The target is a major facilitator superfamily (MFS) profile domain-containing protein from Micrococcales.

Target sequence: MSRSTILRQFAAGVFLVNAVPHGVAGVQGRRFPSPFARPPGRGLSSPTVNVAWSALNAAAGAALLRRDRTTGENAAVGAGAAIMAIFLSLYFEKSDRD

Starting minibinder sequence: MKKEKIKEIRKKLPKLFKKAIEIAVNGPAGDEEELEKLKDEAIESVEETIEAILEDEDEDEDDDEEIIEVLLEKLLLLVVIDIAEQILYFKSSR

Predicted complex (target, then binder):
């Protein structure tokens, strides 16, 4: 029970942060990679697909968040969000240098 | 029948997660074909889950909770694949 709950809160953090780059790219009218792009690993998805994926990520994250979270569950949400945010930051830093 | 289909879908999930994480962490050098297969399997799995939800809208609530949980797990798999896609794209753009 507690392991499953912790993993769900970790996942919530990941979903919420993952919505950010897709939402930003989408509202800026930019193409951006997504799981639906072709060809795999090189393709980009339309701004509309990125907005839709962003919304789905936000909804999934919101659905997973519990209102009565324990300290451990709050830490799990924070860890998922932080790991994802750091990962995205490192990517944008590398892309910016080029 | 629905429950057994869901159990089969969930049974494959740990292996798919492990592979997606390996590609995201290690990078896909030589693994583009494997990423394509993983994406196809993940998308097909989501489609199967959604189809099961639509076919059984008028059944009991216990199935709905399990199906929603499975869908969320599949969406998380797609997030890991999303990470792998971004890694590949930004490496290739250098």
């Amino acid at each position: 029970m507690s392991r499953s709950t912790i993993l769900r809160q970790f996942a919530a953090g990941v979903f919420l942060v993952n919505a950010v780059p897709h939402g930003v790219a989408g509202v800026q009218g930019r193409r951006f990679p997504s799981p639906f792009a072709r060809p795999p690993g090189r393709g980009l998805s339309s701004p509309t697909v990125n907005v839709a994926w962003s919304a789905l990520n936000a909804a999934a994250g919101a659905a997973l968040l519990r209102r009565d979270r324990t300290t451990g569950e709050n830490a799990a949400v924070g860890a998922g969000a932080a790991i994802m945010a750091i990962f995205l930051s490192l990517y944008f830093e590398k892309s910016d240098r080029d | 029948m629905k429950k057994e289909k869901i159990k089969e879908i969930r049974k494959k999930l740990p292996k798919l997660f492990k592979k997606a994480i390996e590609i995201a962490v290690n990078g896909p050098a030589g693994d583009e074909e494997e990423l394509e297969k993983l994406k196809d399997e993940a998308i097909e799995s989501v489609e199967e889950t959604i189809e099961a939800i639509l076919e059984d809208e008028d059944e009991d609530e216990d199935d709905d909770e399990e199906i929603i949980e499975v869908l969320l797990e599949k969406l998380l798999l797609l997030v890991v694949i999303d990470i792998a896609e971004q890694i590949l794209y930004f490496k290739s753009s250098r």

The structures and binding effects here are all computed, so experiments might show something different.

As long as Q86->M is included, the binder is expected to outbind the starting design. On the binder's third helix, Q86 touches only target F32. Methionine keeps that contact, reaches target P33, F87, L88 and Y91, and makes a backbone hydrogen bond to Y91. A flexible, nonpolar side chain probably suits this largely aromatic pocket better than an amide does. This variant becomes the incumbent, the design on which further mutations are made.

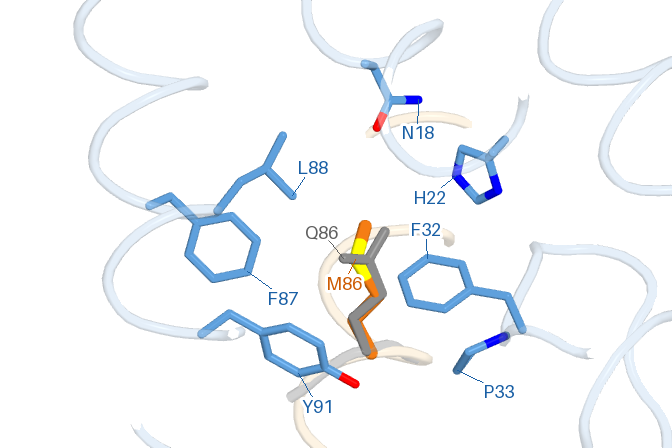
Q86->M, with the old side chain in gray, the new one in orange, and target residues including F32, P33, F87 and Y91 in blue. Each close-up shows one of several predicted models, with close polar atoms joined by dashes; the description keeps to bonds found in a majority of the models.

Applied to the incumbent, E32->I is predicted to be neutral for binding. On the binder's second helix, E32 lies against target P40 and forms a salt bridge with target R42. Isoleucine keeps only the proline contact, which suggests that the bridge adds little net benefit. The incumbent stays.

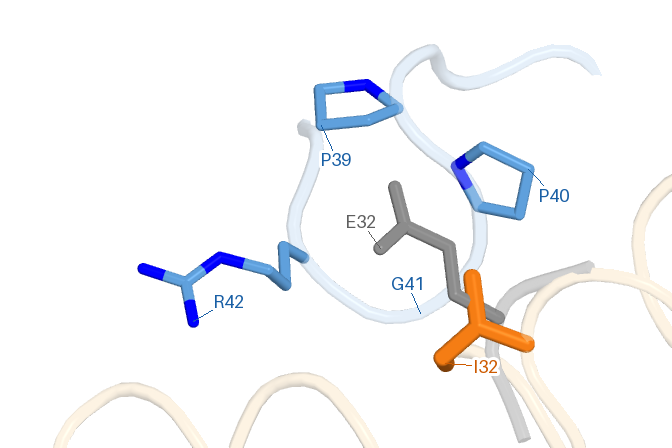
E32->I beside target P40 and R42.

The binder bearing V79->Y sticks to the target worse than the incumbent in the model. Midway along the third helix, valine rests on target F15, whereas tyrosine meets target V14, N18 and M84. Contacts shift elsewhere too, with binder M86 losing target F87 and binder L72 losing target A60. The ring may be too bulky to fit without moving the helix, and V79 is kept.

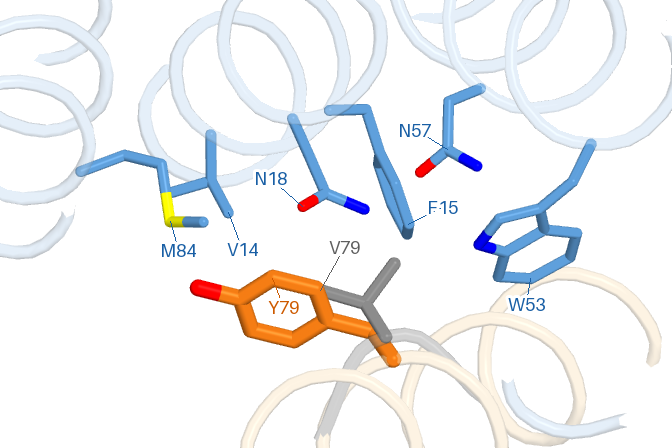
V79->Y among target V14, F15, N18 and M84.

Per the model, A24->L/D63->L/L76->F probably leaves recognition of the target intact. Binder positions 24 and 63 make no lasting target contact before or after. F76 retains leucine's contacts with target A11 and F15 and adds V14, but the wider coverage brings no clear gain in this combination. None of the three is carried forward.

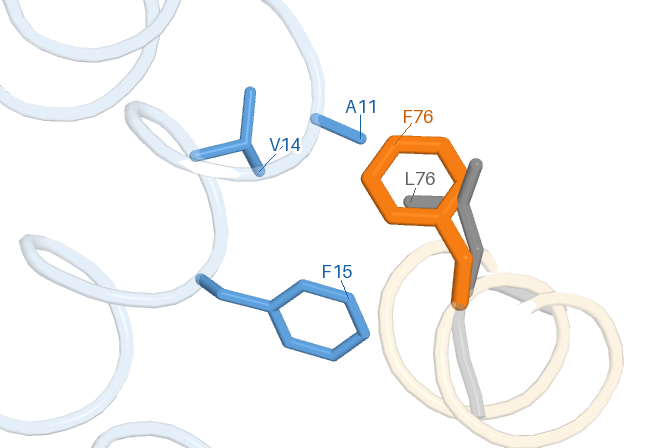
L76->F against target A11, V14 and F15.

Where F90->D is made, predicted affinity is preserved. Near the end of the third helix, F90 lies along target Y91, K94 and S95, while aspartate touches only Y91. The ring appears dispensable at this edge of the interface, though with nothing gained the incumbent keeps it.

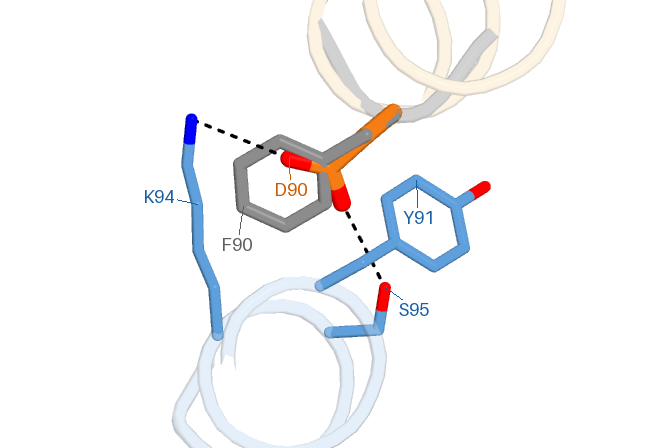
F90->D near target Y91, K94 and S95.

With I83->V included, the binder is expected to underperform the incumbent. Both side chains touch target M84 and F87, but contacts fall away elsewhere, including binder D82's packing against target W53 and binder E85's against target S34. Losing a methylene may subtly change how the helix sits in this design. I83 stays.

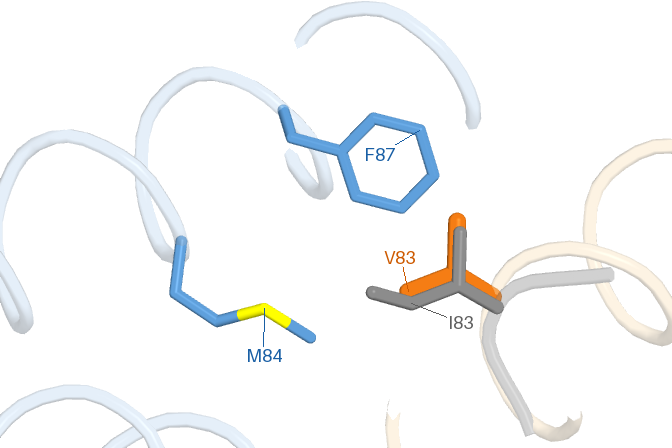
I83->V facing target M84 and F87.

Applied together, A42->T/L72->F/E85->A are predicted to be detrimental to binding. Binder position 42 stays clear of the target, and F72 adds target A63 to leucine's contacts with A60 and L64. A85, however, loses glutamate's hydrogen bond to the backbone of target G41 and only grazes that loop. Binder K39 also loses its bond to target A37. A looser hold on the loop is a plausible cause, and the set is dropped.

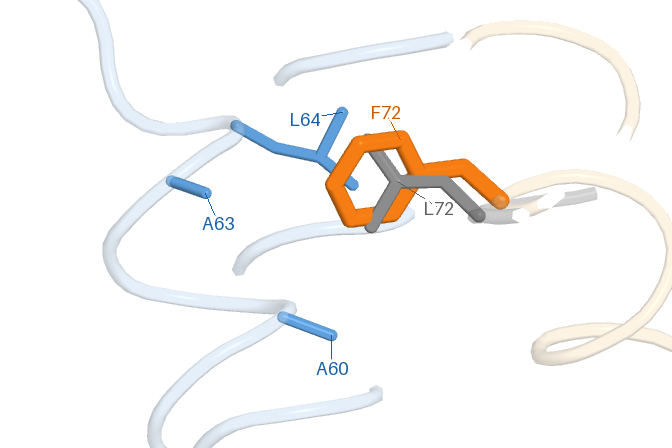
L72->F beside target A60, A63 and L64.

The binder bearing just L72->F/E85->A is also modelled to stick worse than the incumbent, so a decline does not require A42->T. Again F72 reaches target A63, and A85 gives up the hydrogen bond to target G41. This variant cannot separate the effects of its two mutations, and neither is adopted.

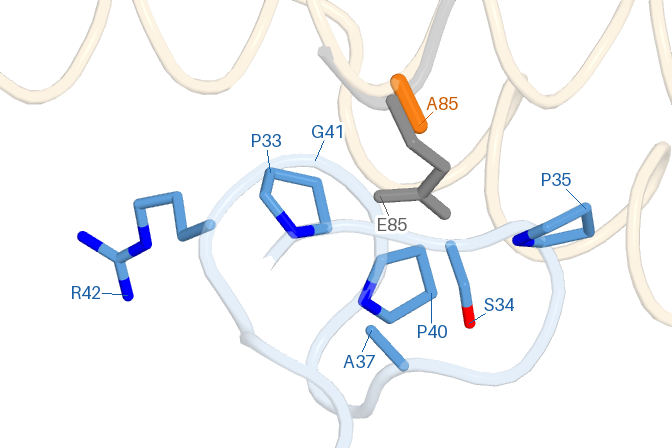
E85->A by target S34, P40 and G41.

Per the model, L72->Q/D82->P probably impairs recognition severely. No reliable bound structure emerges, so only the old contacts offer clues. Binder D82 hydrogen-bonds to target N18, H22 and W53. Proline cannot replace those bonds and tends to kink a helix, while glutamine puts a polar group where L72 met nonpolar target A60 and L64. Either could do harm, and both are discarded.

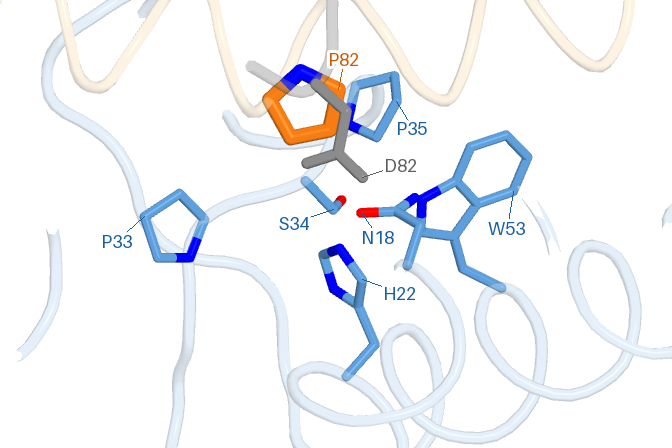
D82->P, laid onto the earlier design's pose, near target N18, H22 and W53.

Where M86->V/L88->T is made, computed affinity slips. Binder T88 still touches target G41, as leucine did. The short, branched V86 merely brushes target F32 and P33 and no longer reaches target F87, L88 or Y91. This fits a pocket that rewards length, although both new residues are also poorer helix formers. The incumbent stands.

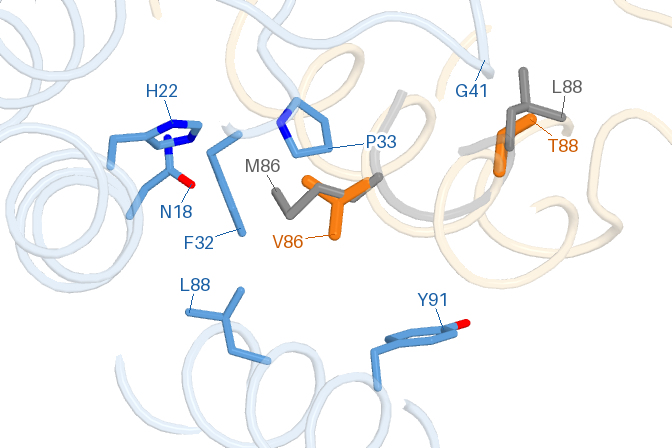
M86->V/L88->T with target F32, P33, G41 and Y91.

As long as L78->F/D82->K/I83->M is included, the binder is expected to fall far short of the incumbent. The model cannot place it on the target with confidence. In the incumbent, L78 touches target P35 and W53, and I83 touches target M84 and F87. Between them, lysine replaces the short hydrogen-bond acceptor D82 with a long, positive donor. Both severe losses so far remove D82, which suggests an anchoring role, though neither isolates it. The set is rejected.

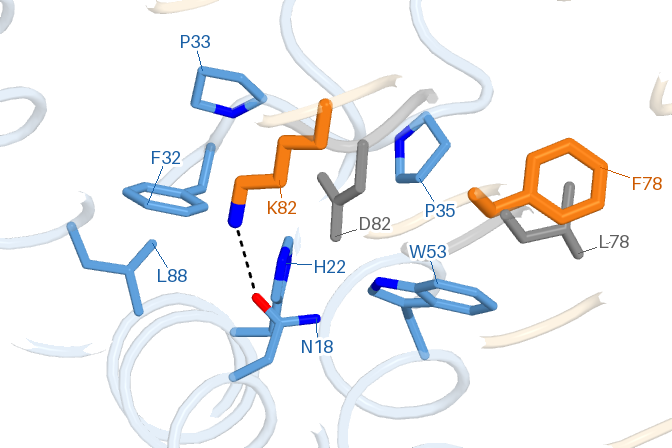
D82->K/L78->F with target N18, H22, P35 and W53.

Applied to the incumbent, E69->D/K74->L is predicted to be highly beneficial for binding. Early in the third helix, D69 keeps the salt bridge to target R8 with a shorter side chain, and position 74 has no stable target contact as either residue. Binder L78 gains target F36, while binder K39 loses its packing against target P35 and P40. These modest shifts do not explain so large a gain. Both mutations pass into the new incumbent.

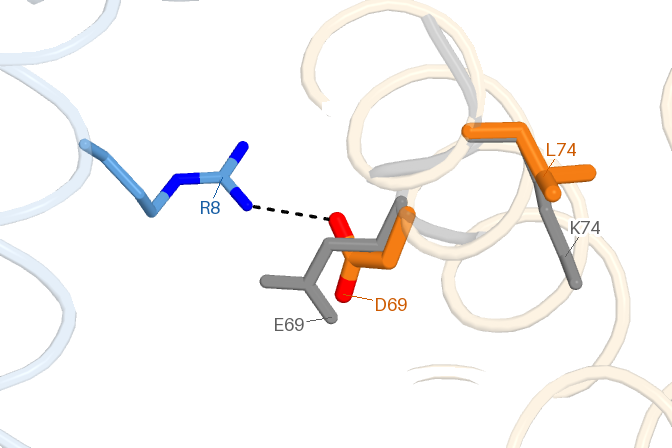
E69->D/K74->L shown with target R8.

The binder bearing E32->P/I43->Y/I83->D sticks far worse than the incumbent, according to the prediction. On the second helix, P32 loses the salt bridge to target R42, while Y43 keeps target F36 and adds a hydrogen bond to the backbone of target P35. D83 hardly engages target M84 and F87, where isoleucine was seated. A charge facing that nonpolar patch is a likely cost, and proline may also disturb its helix. None is retained.

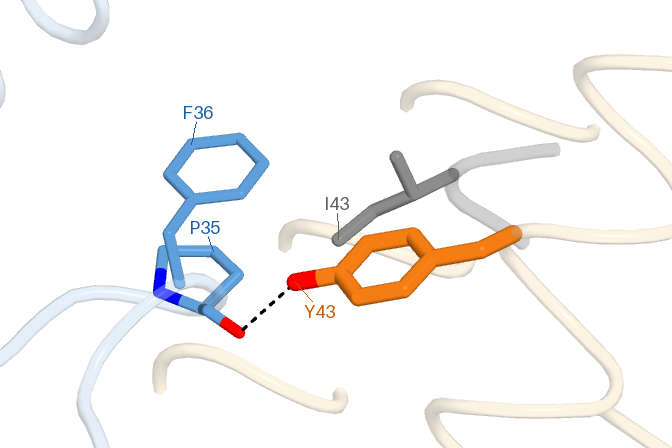
I43->Y next to target P35 and F36.

Per the model, E36->R/L72->F/L76->F probably enhances recognition. Binder R36 still touches target P40 but gives up glutamate's salt bridge with target R38. On the third helix, F72 adds target A63 and F76 adds target V14, each keeping leucine's contacts. Both rings appeared separately in earlier variants that brought no gain, so the benefit may depend on pairing them, on R36, or on the D69/L74 background. This variant becomes the incumbent.

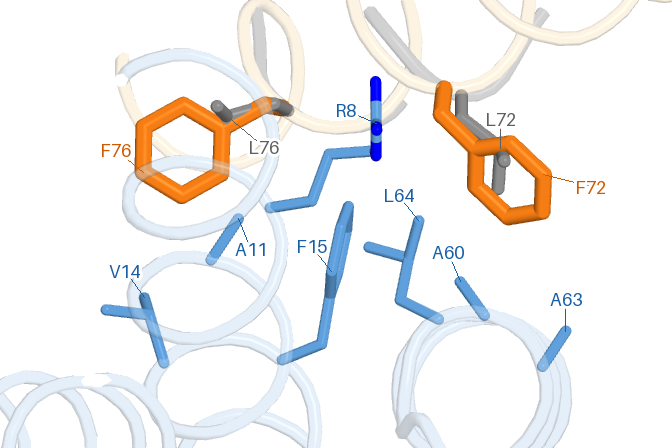
L72->F/L76->F against target A11, V14, F15, A60, A63 and L64.

Where R36->E/F72->L is made, modelled affinity slips. This undoes two of the latest mutations and leaves F76 in place. Binder E36 and D40 regain salt bridges to target R38, while L72 loses target A63. F76 alone thus seems insufficient for the full gain, and nonpolar coverage may matter more than those charge pairs. R36 and F72 remain.

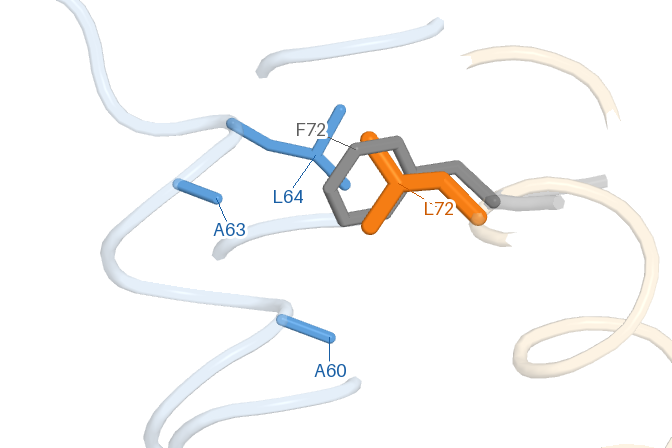
F72->L beside target A60, A63 and L64.

With E85->A included on its own, the binder is expected to track the incumbent closely. Alanine keeps contact with target P40 but loses target S34 and the hydrogen bond to target G41. Binder K39 now leans on target P35 and P40, perhaps compensating. The G41 bond looks dispensable here, so the earlier declines involving A85 probably depend on the surrounding sequence. The incumbent keeps E85.

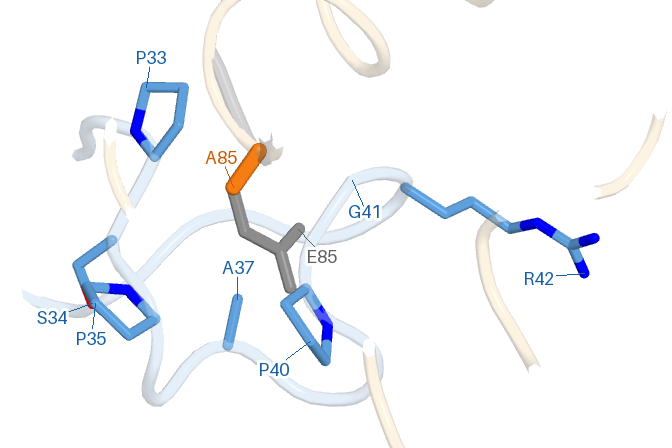
E85->A alongside target S34, P35, P40 and G41.

Applied to this binder, R36->M/L78->Y is predicted to be detrimental to binding. M36 touches target P40 just as arginine does. Y78 keeps target P35 and W53 and adds target F36, but binder I43 loses its own contact with F36. The larger ring may displace a neighbor from the loop, though an effect of M36 cannot be excluded. Neither is kept.

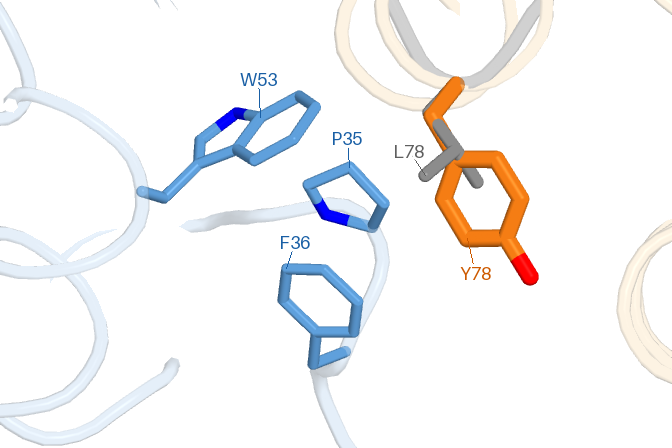
L78->Y among target P35, F36 and W53.

The binder bearing K11->E/S93->H/R94->N is computed to stick about as well as the incumbent. Position 11, on the first helix, has no persistent target contact. At the binder's C-terminus, H93 picks up target R42, and N94 only skims target D98, as arginine did. These peripheral changes appear to matter little and are not adopted.

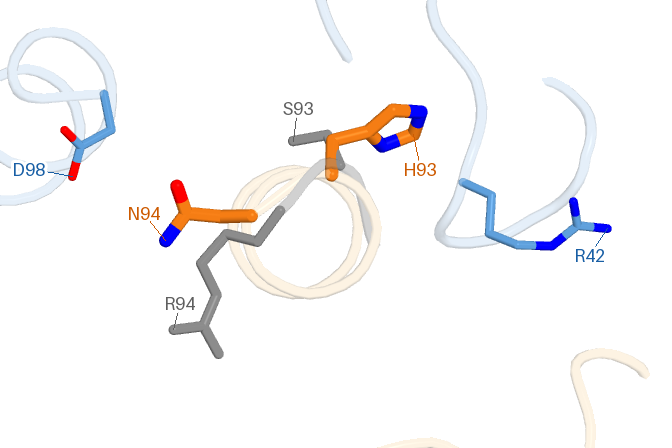
S93->H/R94->N near target R42 and D98.

Per the model, I83->V probably leaves recognition intact when made in the present incumbent. Valine again keeps target M84 and F87, and this time only binder M86's contact with target P33 is lost. The same mutation was unfavorable earlier, so the intervening changes may help the helix tolerate a smaller side chain. The incumbent is unchanged.

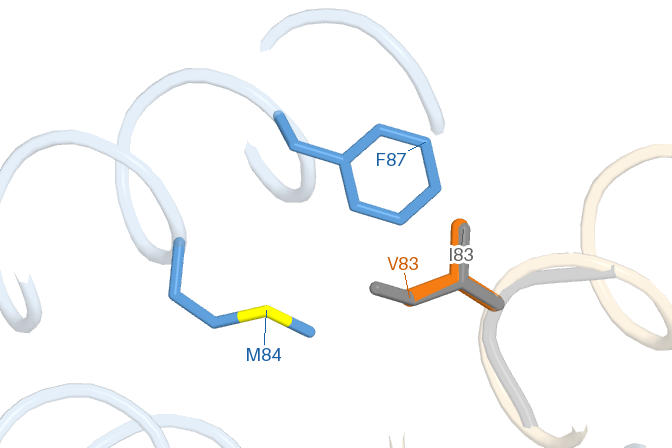
I83->V against target M84 and F87.

The best design overall carries E36->R/E69->D/L72->F/K74->L/L76->F/Q86->M. It is predicted to bind far better than the start, with a confidently modelled interface.

Final sequence: MKKEKIKEIRKKLPKLFKKAIEIAVNGPAGDEEELRKLKDEAIESVEETIEAILEDEDEDEDDDEEIIDVLFELLFLLVVIDIAEMILYFKSSR

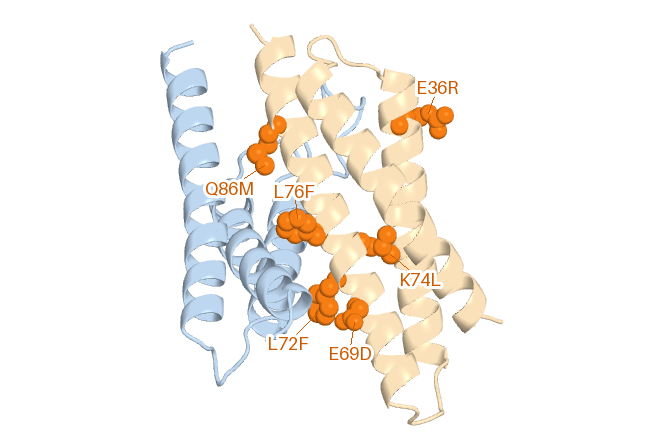
The final complex, with the target in pale blue, the binder in pale orange and the side chains that differ from the start as orange spheres.

The predictions favor a binder whose third helix carries most of the interface, with nonpolar packing around a polar center. That center is D82, hydrogen-bonded to target N18, H22 and W53. Nearby, they favor a long, flexible methionine at 86 for the pocket around target F32 and Y91, and aliphatic side chains at 78, 79 and 83. Phenylalanines at 72 and 76, together with R36, are preferred, with the rings covering the target's nonpolar helix faces. So is the pair D69/L74, although its large benefit remains unexplained.

Binder positions 32, 90, 93 and 94 appear tolerant, while alanine at 85 and valine at 83 pass without cost only in the later background. The predictions argue against tyrosine at 79 and, on the evidence of combined mutations, against aromatic rings at 78, a short side chain at 86, a charge at 83 and, above all, replacing D82.